Substitutions in a minibinder against glutaryl-CoA dehydrogenase

The target is glutaryl-CoA dehydrogenase from Burkholderiaceae, an enzyme of amino acid breakdown; the chain used here may be one domain of it. The binder is a minibinder of 94 residues. Structures and effects on binding alike were computed with a prediction model, and no experiment has confirmed any of them.

Target sequence: MNFTPTEDQALMVSAAKRMVQLRIDPILERHPKDRPLPKSAMLEIFKEFAELGITAPRLPVEAGGGGLKMLDYGMILEQLPPVVALSLASHEGTILRIHLGCPDAIRDRYLPDLIAGRKIACTANTEANAGSDSGAIRTRLEMEGEDAYLTGCKMWITNASIADVINVSCTIGADDNGKPVTRRALVDRSEVVGPAKLNLPEWTQRRSLVQT
Starting design: GIEAVYKKLKKVFDEYGLDISDLEEEEIDEDDKEYSIYVSKKDGDSSFRLKLGKPEYSNDFEPDDIFVDLDNLDKRDDVIDVLADFVLDELDNN

Modelled complex:
């Protein structure tokens, strides 16, 4: 921290500190420190984040966001307990990726619940491949009629076990030169049939997601 | 068109201290195109790739690319500022 905050920034930091002391810390204290928080506790915390306006801080207010800049967001994250700050950052980054990269129908369907803290999001890019070839995504998306099947294993994904909405990088095959054709699939966990673990080698989704 | 969007991107990104490359164009088929822009801080050596296209046909993504729907850039005044701020954050944290 090598700058002086404005009055507005100082007020936001103070509000975040009060939220942590009065709202977040009591939730954390009700749960064992030697294991992850259950989803219900994280949703309680995310609703407090939404009440402070920090689930989508960098979206404009007209889009339901907080209207903040990167510097202001970083100052707020510094006030949060680390166990939840990383979860909020993953959630907020996924909101930004949906806002920027999805069509109107997908944004309208998913963003309101995420901004309100009623649902949790994450982005799943990293794979546990032994190879170091760049761009070698092995998670694959296959269509059978109206059903979509997503098969693969993602690693190091913050919020993966509790997320309702997952932005997944995947491949649908190779082009004529053998280069993978990549897509992003937006997975709605409530529509997934079968095992719901992203770290498993196989994962089935019966709804279309979105691709494209 | 895309030339007007690029000029606006360049102007706004400059205000955020970001340099952007020339547009790299890729034809997907006769009617569909995709664009790439590399973004860096004015005092930085690393760059970050933006892919500008449509979700239904865009290819050749790296996992860390930021994909932006071209319709969003055309339709929404807020998107370029949100994008610039997000890219600056990604460059600072990665």
């Amino acid at each position: 921290m090598n700058f002086t905050p404005t009055e507005d920034q100082a007020l936001m930091v103070s509000a975040a500190k009060r939220m942590v002391q009065l709202r977040i810390d009591p939730i954390l204290e009700r749960h064992p420190k030697d294991r992850p928080l259950p989803k219900s506790a994280m949703l309680e915390i995310f609703k407090e984040f939404a009440e402070l306006g920090i689930t989508a801080p960098r979206l404009p207010v007209e889009a339901g966001g907080g209207g903040l800049k990167m510097l202001d967001y970083g100052m707020i994250l510094e006030q949060l307990p680390p166990v939840v700050a990383l979860s909020l950052a993953s959630h907020e980054g996924t909101i930004l990726r949906i806002h920027l990269g999805c069509p109107d129908a997908i944004r309208d369907r998913y963003l309101p619940d995420l901004i309100a803290g009623r649902k949790i999001a994450c982005t799943a890019n990293t794979e546990a491949n032994a190879g170091s070839d760049s761009g070698a995504i092995r998670t694959r998306l296959e269509m059978e009629g109206e059903d979509a099947y997503l098969t693969g294993c993602k690693m190091w994904i913050t919020n993966a076990s509790i997320a309702d909405v997952i932005n997944v990088s995947c491949t649908i095959g190779a082009d004529d030169n053998g280069k993978p054709v990549t897509r992003r699939a937006l997975v709605d966990r409530s529509e997934v049939v079968g095992p719901a673990k992203l770290n498993l080698p196989e994962w089935t989704q019966r709804r279309s997601l979105v691709q494209t | 068109g895309i030339e007007a969007v690029y000029k606006k991107l360049k102007k706004v990104f400059d205000e955020y201290g970001l340099d952007i490359s020339d547009l790299e164009e890729e034809e997907i088929d006769e009617d569909d195109k995709e664009y790439s822009i590399y973004v860096s801080k004015k005092d930085g050596d690393s760059s970050f790739r933006l892919k500008l296209g449509k979700p239904e046909y865009s290819n050749d993504f790296e996992p860390d690319d930021i994909f932006v729907d071209l319709d969003n850039l055309d339709k929404r005044d807020d998107v370029i500022d949100v994008l610039a701020d997000f890219v600056l954050d990604e460059l600072d944290n990665n």

The starting design sat on the target through a long loop, a short strand and two helices. In the loop, the backbones of binder Ser58, Phe61, Pro63 and Asp65 hydrogen-bonded to target residues including Thr182, Arg183 and Arg184. Next to it, strand residue Asp69 paired backbone to backbone with target Leu100, and the side chain of Asn72 reached the target backbone at His99, Leu100 and Cys102. The last helix supplied greasy contacts, with binder Leu83 and Phe86 against target Leu96, Arg97 and Leu100, and acidic ones, with binder Asp85 and Asp89 both paired with target Arg58.

The first mutant carried F61W, I66F and L83Q. It was predicted to bind far worse, and the starting design remained the incumbent. Phe61 had lain on target Thr182, Ile66 had only grazed target Arg97 and Leu100, and Leu83 had rested on Leu100. The mutant's placement was too uncertain to read new contacts. One likely factor is the polar glutamine replacing a greasy leucine beside Leu100, though the three changes cannot be separated.

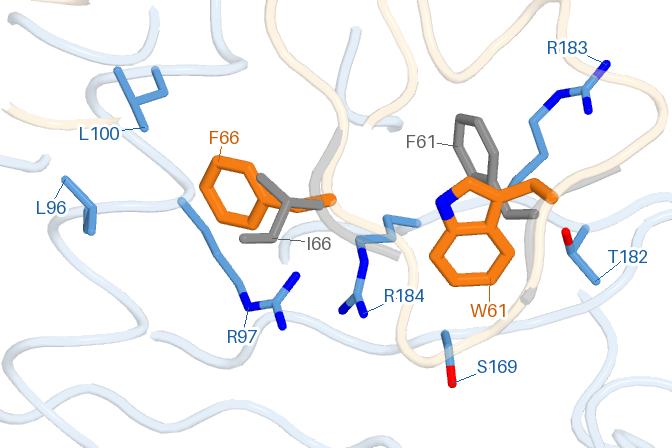
Close-up of F61W and I66F, old side chains gray, new ones orange and target residues blue, including Arg97, Leu100, Thr182 and Arg184. In every panel, a dashed line is a polar contact in that particular model; a bond that most other predictions lack is treated as absent in the text.

Next came S58H, D85E and F86Y, again on the starting design. Predicted binding was weaker, so the incumbent stood. His58 kept the backbone hydrogen bond to target Arg183. Glu85, however, lost the salt bridge to target Arg58 and only brushed Leu68, Lys69 and Met70, while Tyr86 kept Leu96 but let go of Arg97 and Leu100. The lost contacts at 85 and 86 probably mattered, in proportions this mutant cannot reveal.

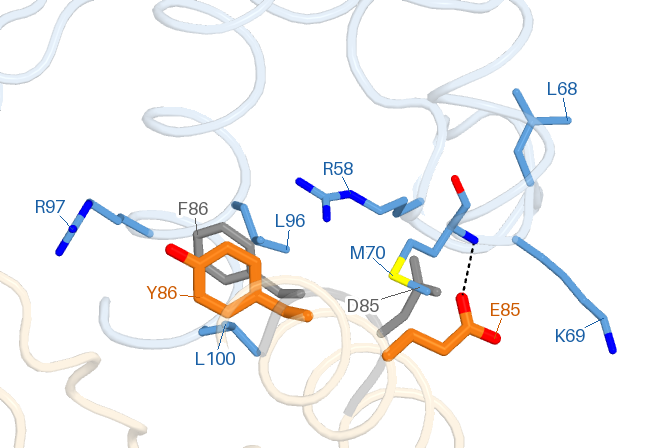
Close-up of F86Y and D85E, with target residues Arg58, Met70, Leu96, Arg97 and Leu100 among those drawn.

The third mutant combined D65A, L83Q and F86K. Its predicted affinity was far lower, and the incumbent was kept. Asp65 had used its backbone to hydrogen-bond target Arg97 and Arg184, while Leu83 and Phe86 had covered Leu100. No trustworthy placement remained for the mutant. Lysine at 86 would put a positive charge where an aromatic ring had lain near Arg97, a plausible part of the trouble.

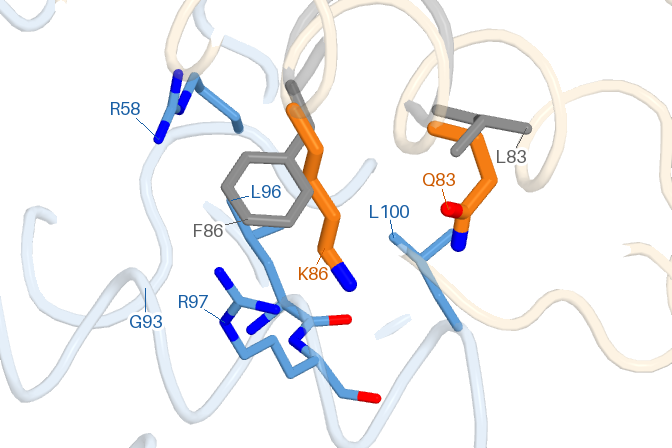
Close-up of F86K and L83Q, the mutant laid onto the earlier design's pose, with target residues Arg58, Gly93, Leu96, Arg97 and Leu100.

E56D, D64L and I66H followed. Together they were computed to be strongly unfavorable, and the starting design stayed in place. The result is hard to explain from contacts: Glu56 and Ile66 had touched the target only lightly, Asp64 had no lasting contact, and the mutant's own pose was unreliable.

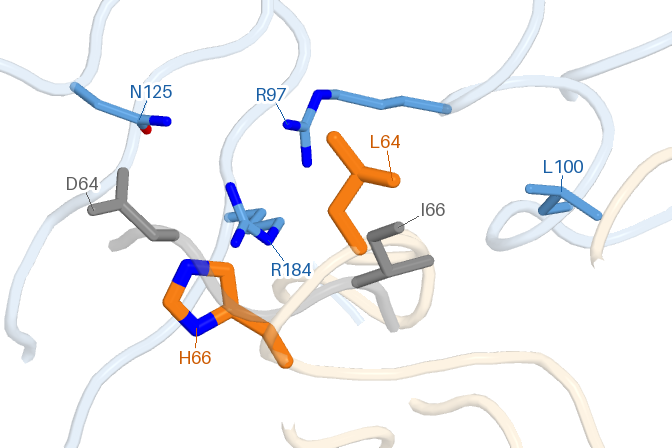
Close-up of D64L and I66H, the mutant laid onto the earlier design's pose, with target residues Arg97, Leu100, Asn125 and Arg184.

The next mutant had a single substitution, D85Q. It was predicted to bind far better and became the incumbent, so Gln85 was carried forward. Asp85 had paired with target Arg58 and lain on Met70. Gln85 gave up that salt bridge, but its side chain hydrogen-bonded to the backbone of Met70 and packed on Arg58 and Lys69. Nearby, binder Asp81 gained a salt bridge with Lys69 and binder Tyr16 settled on Met70. The longer, neutral amide seems to suit this stretch of target backbone better than the short acid.

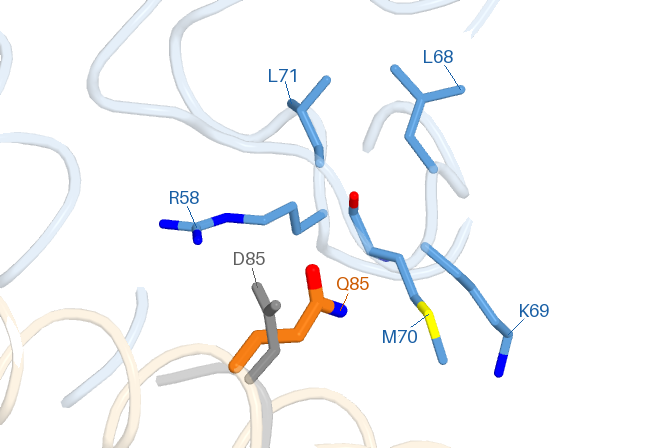
Close-up of D85Q, with target residues Arg58, Leu68, Lys69, Met70 and Leu71.

On that new incumbent, I66V, F67L and R76Y were made together. The mutant was predicted to bind far worse and was dropped. Val66 touched the target as faintly as Ile66 had. Leu67 moved from target Gly101 to Arg184. Arg76 had formed a salt bridge with target Asp104 despite lying near the like-charged Arg107; Tyr76 instead packed on His99 and Arg107 and hydrogen-bonded to Arg107. Losing the positive charge facing Asp104 may have hurt, although binder Lys75 took up a salt bridge there.

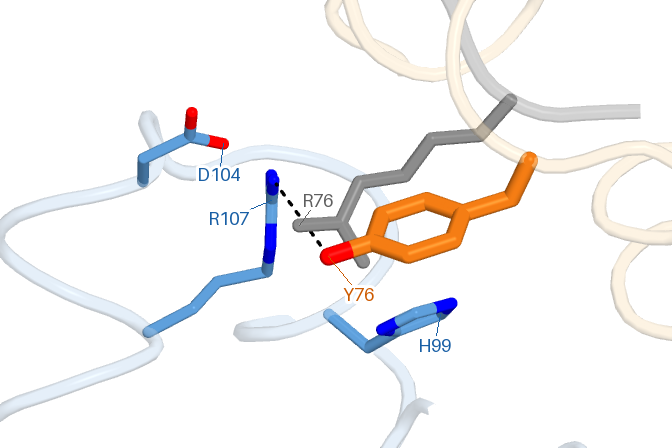
Close-up of R76Y, with target residues His99, Asp104 and Arg107.

S58V, L88A and D89Q were then tried on the D85Q design. Predicted binding was much weaker, and the incumbent held. Val58 lost the backbone hydrogen bond to target Arg183, keeping only light contact. Position 88 had no lasting contact before or after. Gln89 replaced a salt bridge to target Arg58 with a hydrogen bond. Removing the negative charge beside that arginine is a reasonable suspect, but not an isolated one.

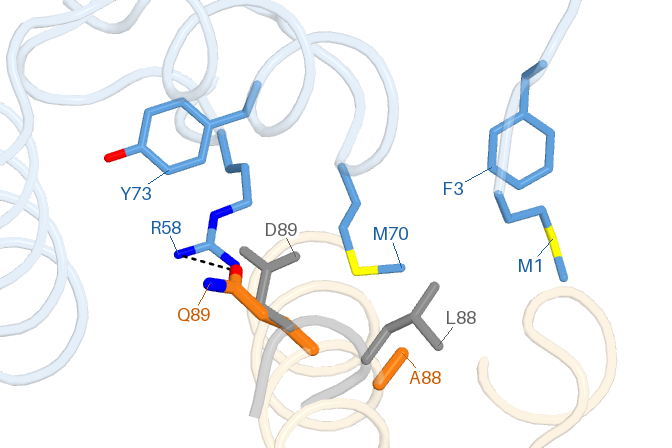
Close-up of D89Q and L88A, with target residues Met1, Phe3, Arg58, Met70 and Tyr73.

F86Y was next tested alone. It was computed to be strongly unfavorable, leaving the incumbent unchanged. Phe86 had nestled among target Gly93, Leu96, Arg97 and Leu100; Tyr86 kept only Leu96 from that group and leaned on Arg58. The added hydroxyl probably fits poorly in a largely greasy pocket. Contacts farther away were lost too, including those of binder Tyr16 with Met70 and Arg76 with Asp104.

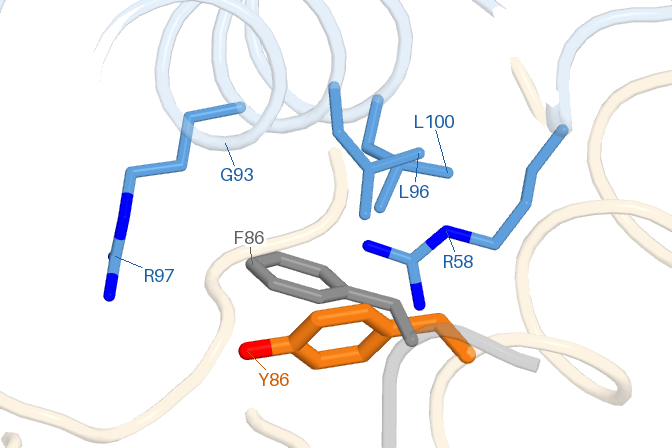
Close-up of F86Y, with target residues Arg58, Gly93, Leu96, Arg97 and Leu100.

The mutant after that joined F61Y, R76N and Q85E. Its predicted affinity was far lower, and the incumbent was retained. Tyr61 left target Thr182 to pack on and hydrogen-bond to Arg184. Asn76 had no steady contact, so the salt bridge to Asp104 was gone. Glu85 still packed on Lys69 but lost Arg58 and the hydrogen bond to the backbone of Met70. The loss of charge pairing at 76 and of the neutral amide at 85 both fit the result, without showing which weighed more.

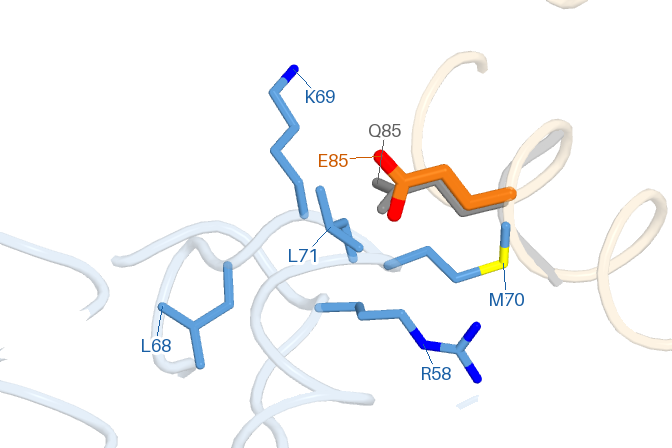
Close-up of Q85E, with target residues Arg58, Leu68, Lys69, Met70 and Leu71.

S58E, I66W and D69F were introduced next, still on the D85Q design. The mutant was predicted to bind far worse, and nothing was carried forward. Ser58 had hydrogen-bonded to target Arg183 through its backbone, and Asp69 had paired with Leu100 and packed on Gly101. The new placement was too doubtful to interpret. A bulky phenylalanine may crowd the strand edge at 69, but the other two changes could be as much to blame.

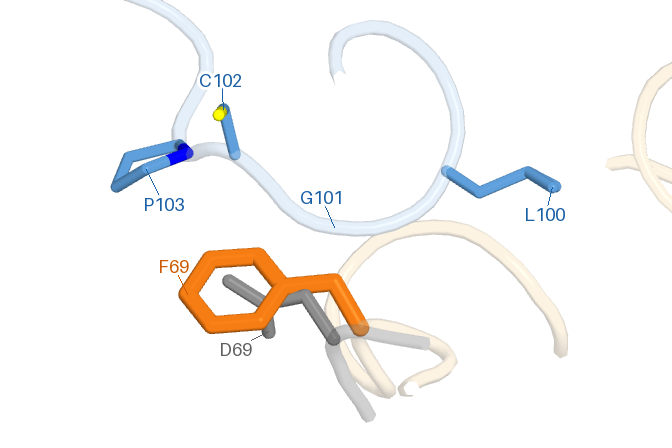
Close-up of D69F, the mutant laid onto the earlier design's pose, with target residues Leu100, Gly101, Cys102 and Pro103.

Then came D60E, D64P and D89P. Predicted binding was far weaker, so the incumbent remained. Asp60 and Asp64 had made only light contact, whereas Asp89 had held a salt bridge with target Arg58. The model could not place this mutant dependably. Proline at 89 removes that charge and is generally a poor fit within a helix, which probably contributed.

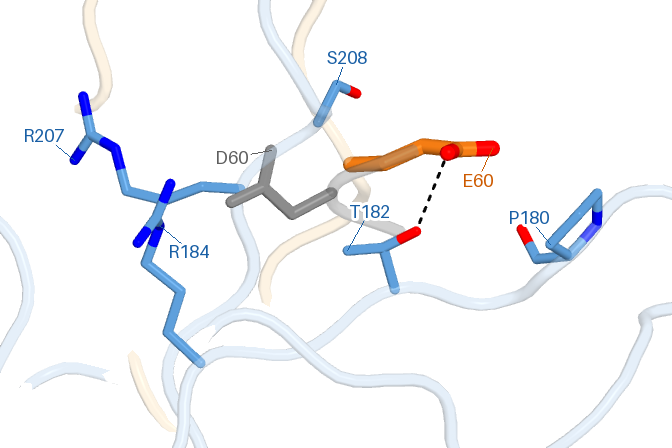
Close-up of D60E, with target residues Pro180, Thr182, Arg184, Arg207 and Ser208.

D78E, V79L and Q85L formed the next mutant. It was computed to be highly unfavorable, and the D85Q design stayed the incumbent. Asp78 had packed on target Pro60 and hydrogen-bonded to His99, Val79 had made slight contact, and Gln85 had bonded to the backbone of Met70. No dependable new contacts could be read. Leucine at 85 has no polar group to replace that hydrogen bond, one likely cost among three changes.

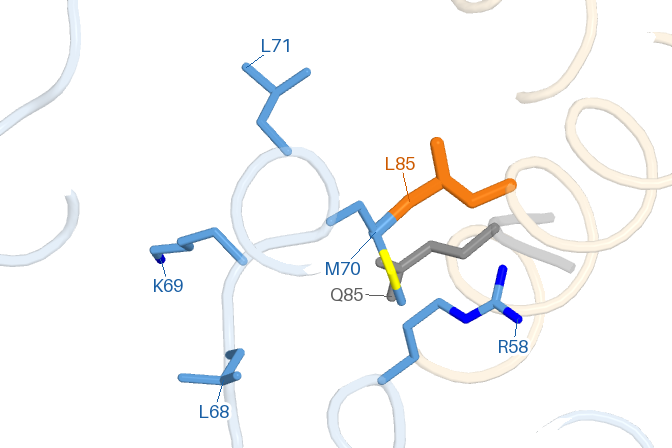
Close-up of Q85L, with target residues Arg58, Leu68, Lys69, Met70 and Leu71.

The following mutant brought D29S, F61I and D64S. It was predicted to bind better and became the incumbent, carrying all three forward. Position 29 had no steady contact in either version. Ile61 kept its backbone hydrogen bonding to target Thr182 and packed on Arg184 rather than on Thr182, while Ser64 shifted its light touch from Arg97 and Asn125 to Arg184. The smaller, greasy Ile61 may sit more easily here, but the gain belongs to the set.

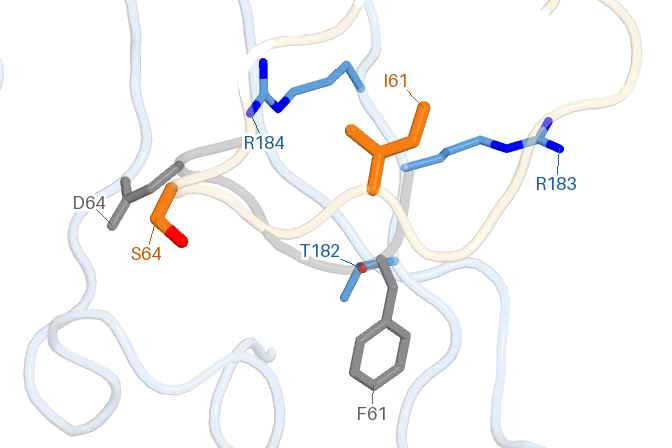
Close-up of F61I and D64S, the old binder laid onto the new pose, with target residues Thr182, Arg183 and Arg184.

On this updated design, Y16D, S58W and F86I were tried. Predicted affinity fell by a large margin, and the incumbent was kept. Tyr16 had rested on target Met70, Ser58 had lightly touched Arg183, and Phe86 had packed on Leu96, Arg97 and Leu100. The mutant could not be placed with confidence. Isoleucine is greasy but lacks the flat aromatic ring of phenylalanine, a possible reason for part of the loss.

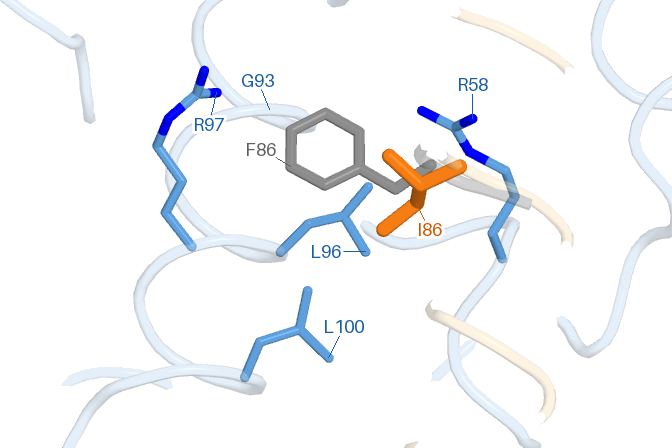
Close-up of F86I, with target residues Arg58, Gly93, Leu96, Arg97 and Leu100.

The last mutant combined V5E, E62G and D69N. It was predicted to bind better and replaced the incumbent. Position 5 had no lasting contact before or after. Gly62 lost the side-chain contacts with target Ser134 but kept its backbone hydrogen bond to Arg184. Asn69 preserved the backbone pairing with Leu100 and the packing on Gly101, and its side chain added a hydrogen bond to the backbone of Gly101. That neutral amide may have helped, though the substitutions were never separated.

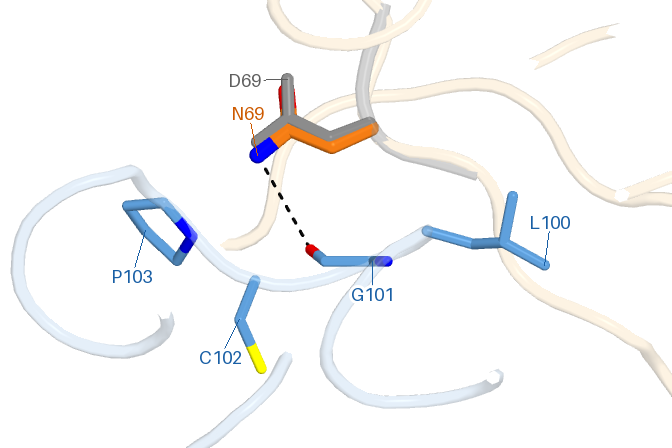
Close-up of D69N, with target residues Leu100, Gly101, Cys102 and Pro103.

This last mutant was the best design overall, with predicted binding far stronger than that of the starting design. It carries V5E, D29S, F61I, E62G, D64S, D69N and D85Q.

Final design: GIEAEYKKLKKVFDEYGLDISDLEEEEISEDDKEYSIYVSKKDGDSSFRLKLGKPEYSNDIGPSDIFVNLDNLDKRDDVIDVLAQFVLDELDNN

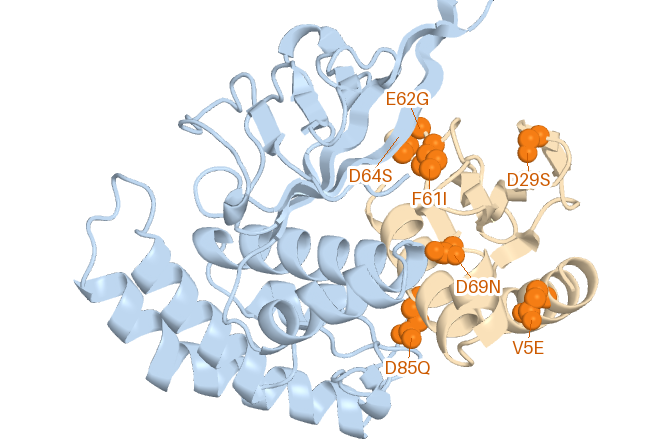
The whole final complex, target pale blue and binder pale orange, with the side chains that differ from the start as orange spheres.

Taken together, the predictions favor a binder that fills the greasy patch around target Leu96 and Leu100 and matches the polar and charged groups around it. Position 86 is the clearest case for an aromatic, nonpolar side chain: tyrosine alone was predicted to be much worse than phenylalanine, and lysine and isoleucine appeared only in losing combinations. Leucine at 83 also looks worth keeping against Leu100, since both mutants with glutamine there fared badly, though never in isolation.

At 85, the predictions favor glutamine, long enough and neutral, bonding to the backbone of target Met70. Its advantage over aspartate was isolated; the cases against glutamate and leucine come from combinations. Asparagine at 69 may play a similar role at Gly101, while phenylalanine there came in a losing set.

Charge should be placed with care. Aspartate at 89 faces target Arg58, and arginine at 76 faces Asp104; the mutants that removed either charge were all predicted to be far worse, always with other changes present. In the loop, the backbone hydrogen bonds to Thr182, Arg183 and Arg184 appear to be worth preserving. Serine at 58 is the cautious choice, because histidine, valine, glutamate and tryptophan all came in losing mutants, and isoleucine at 61 has more support than tryptophan or tyrosine. What to avoid, on this evidence, is polarity or charge in the pocket at 86, loss of the paired charges at 76 and 89, and proline within the last helix, the last of these resting on a single combined mutant.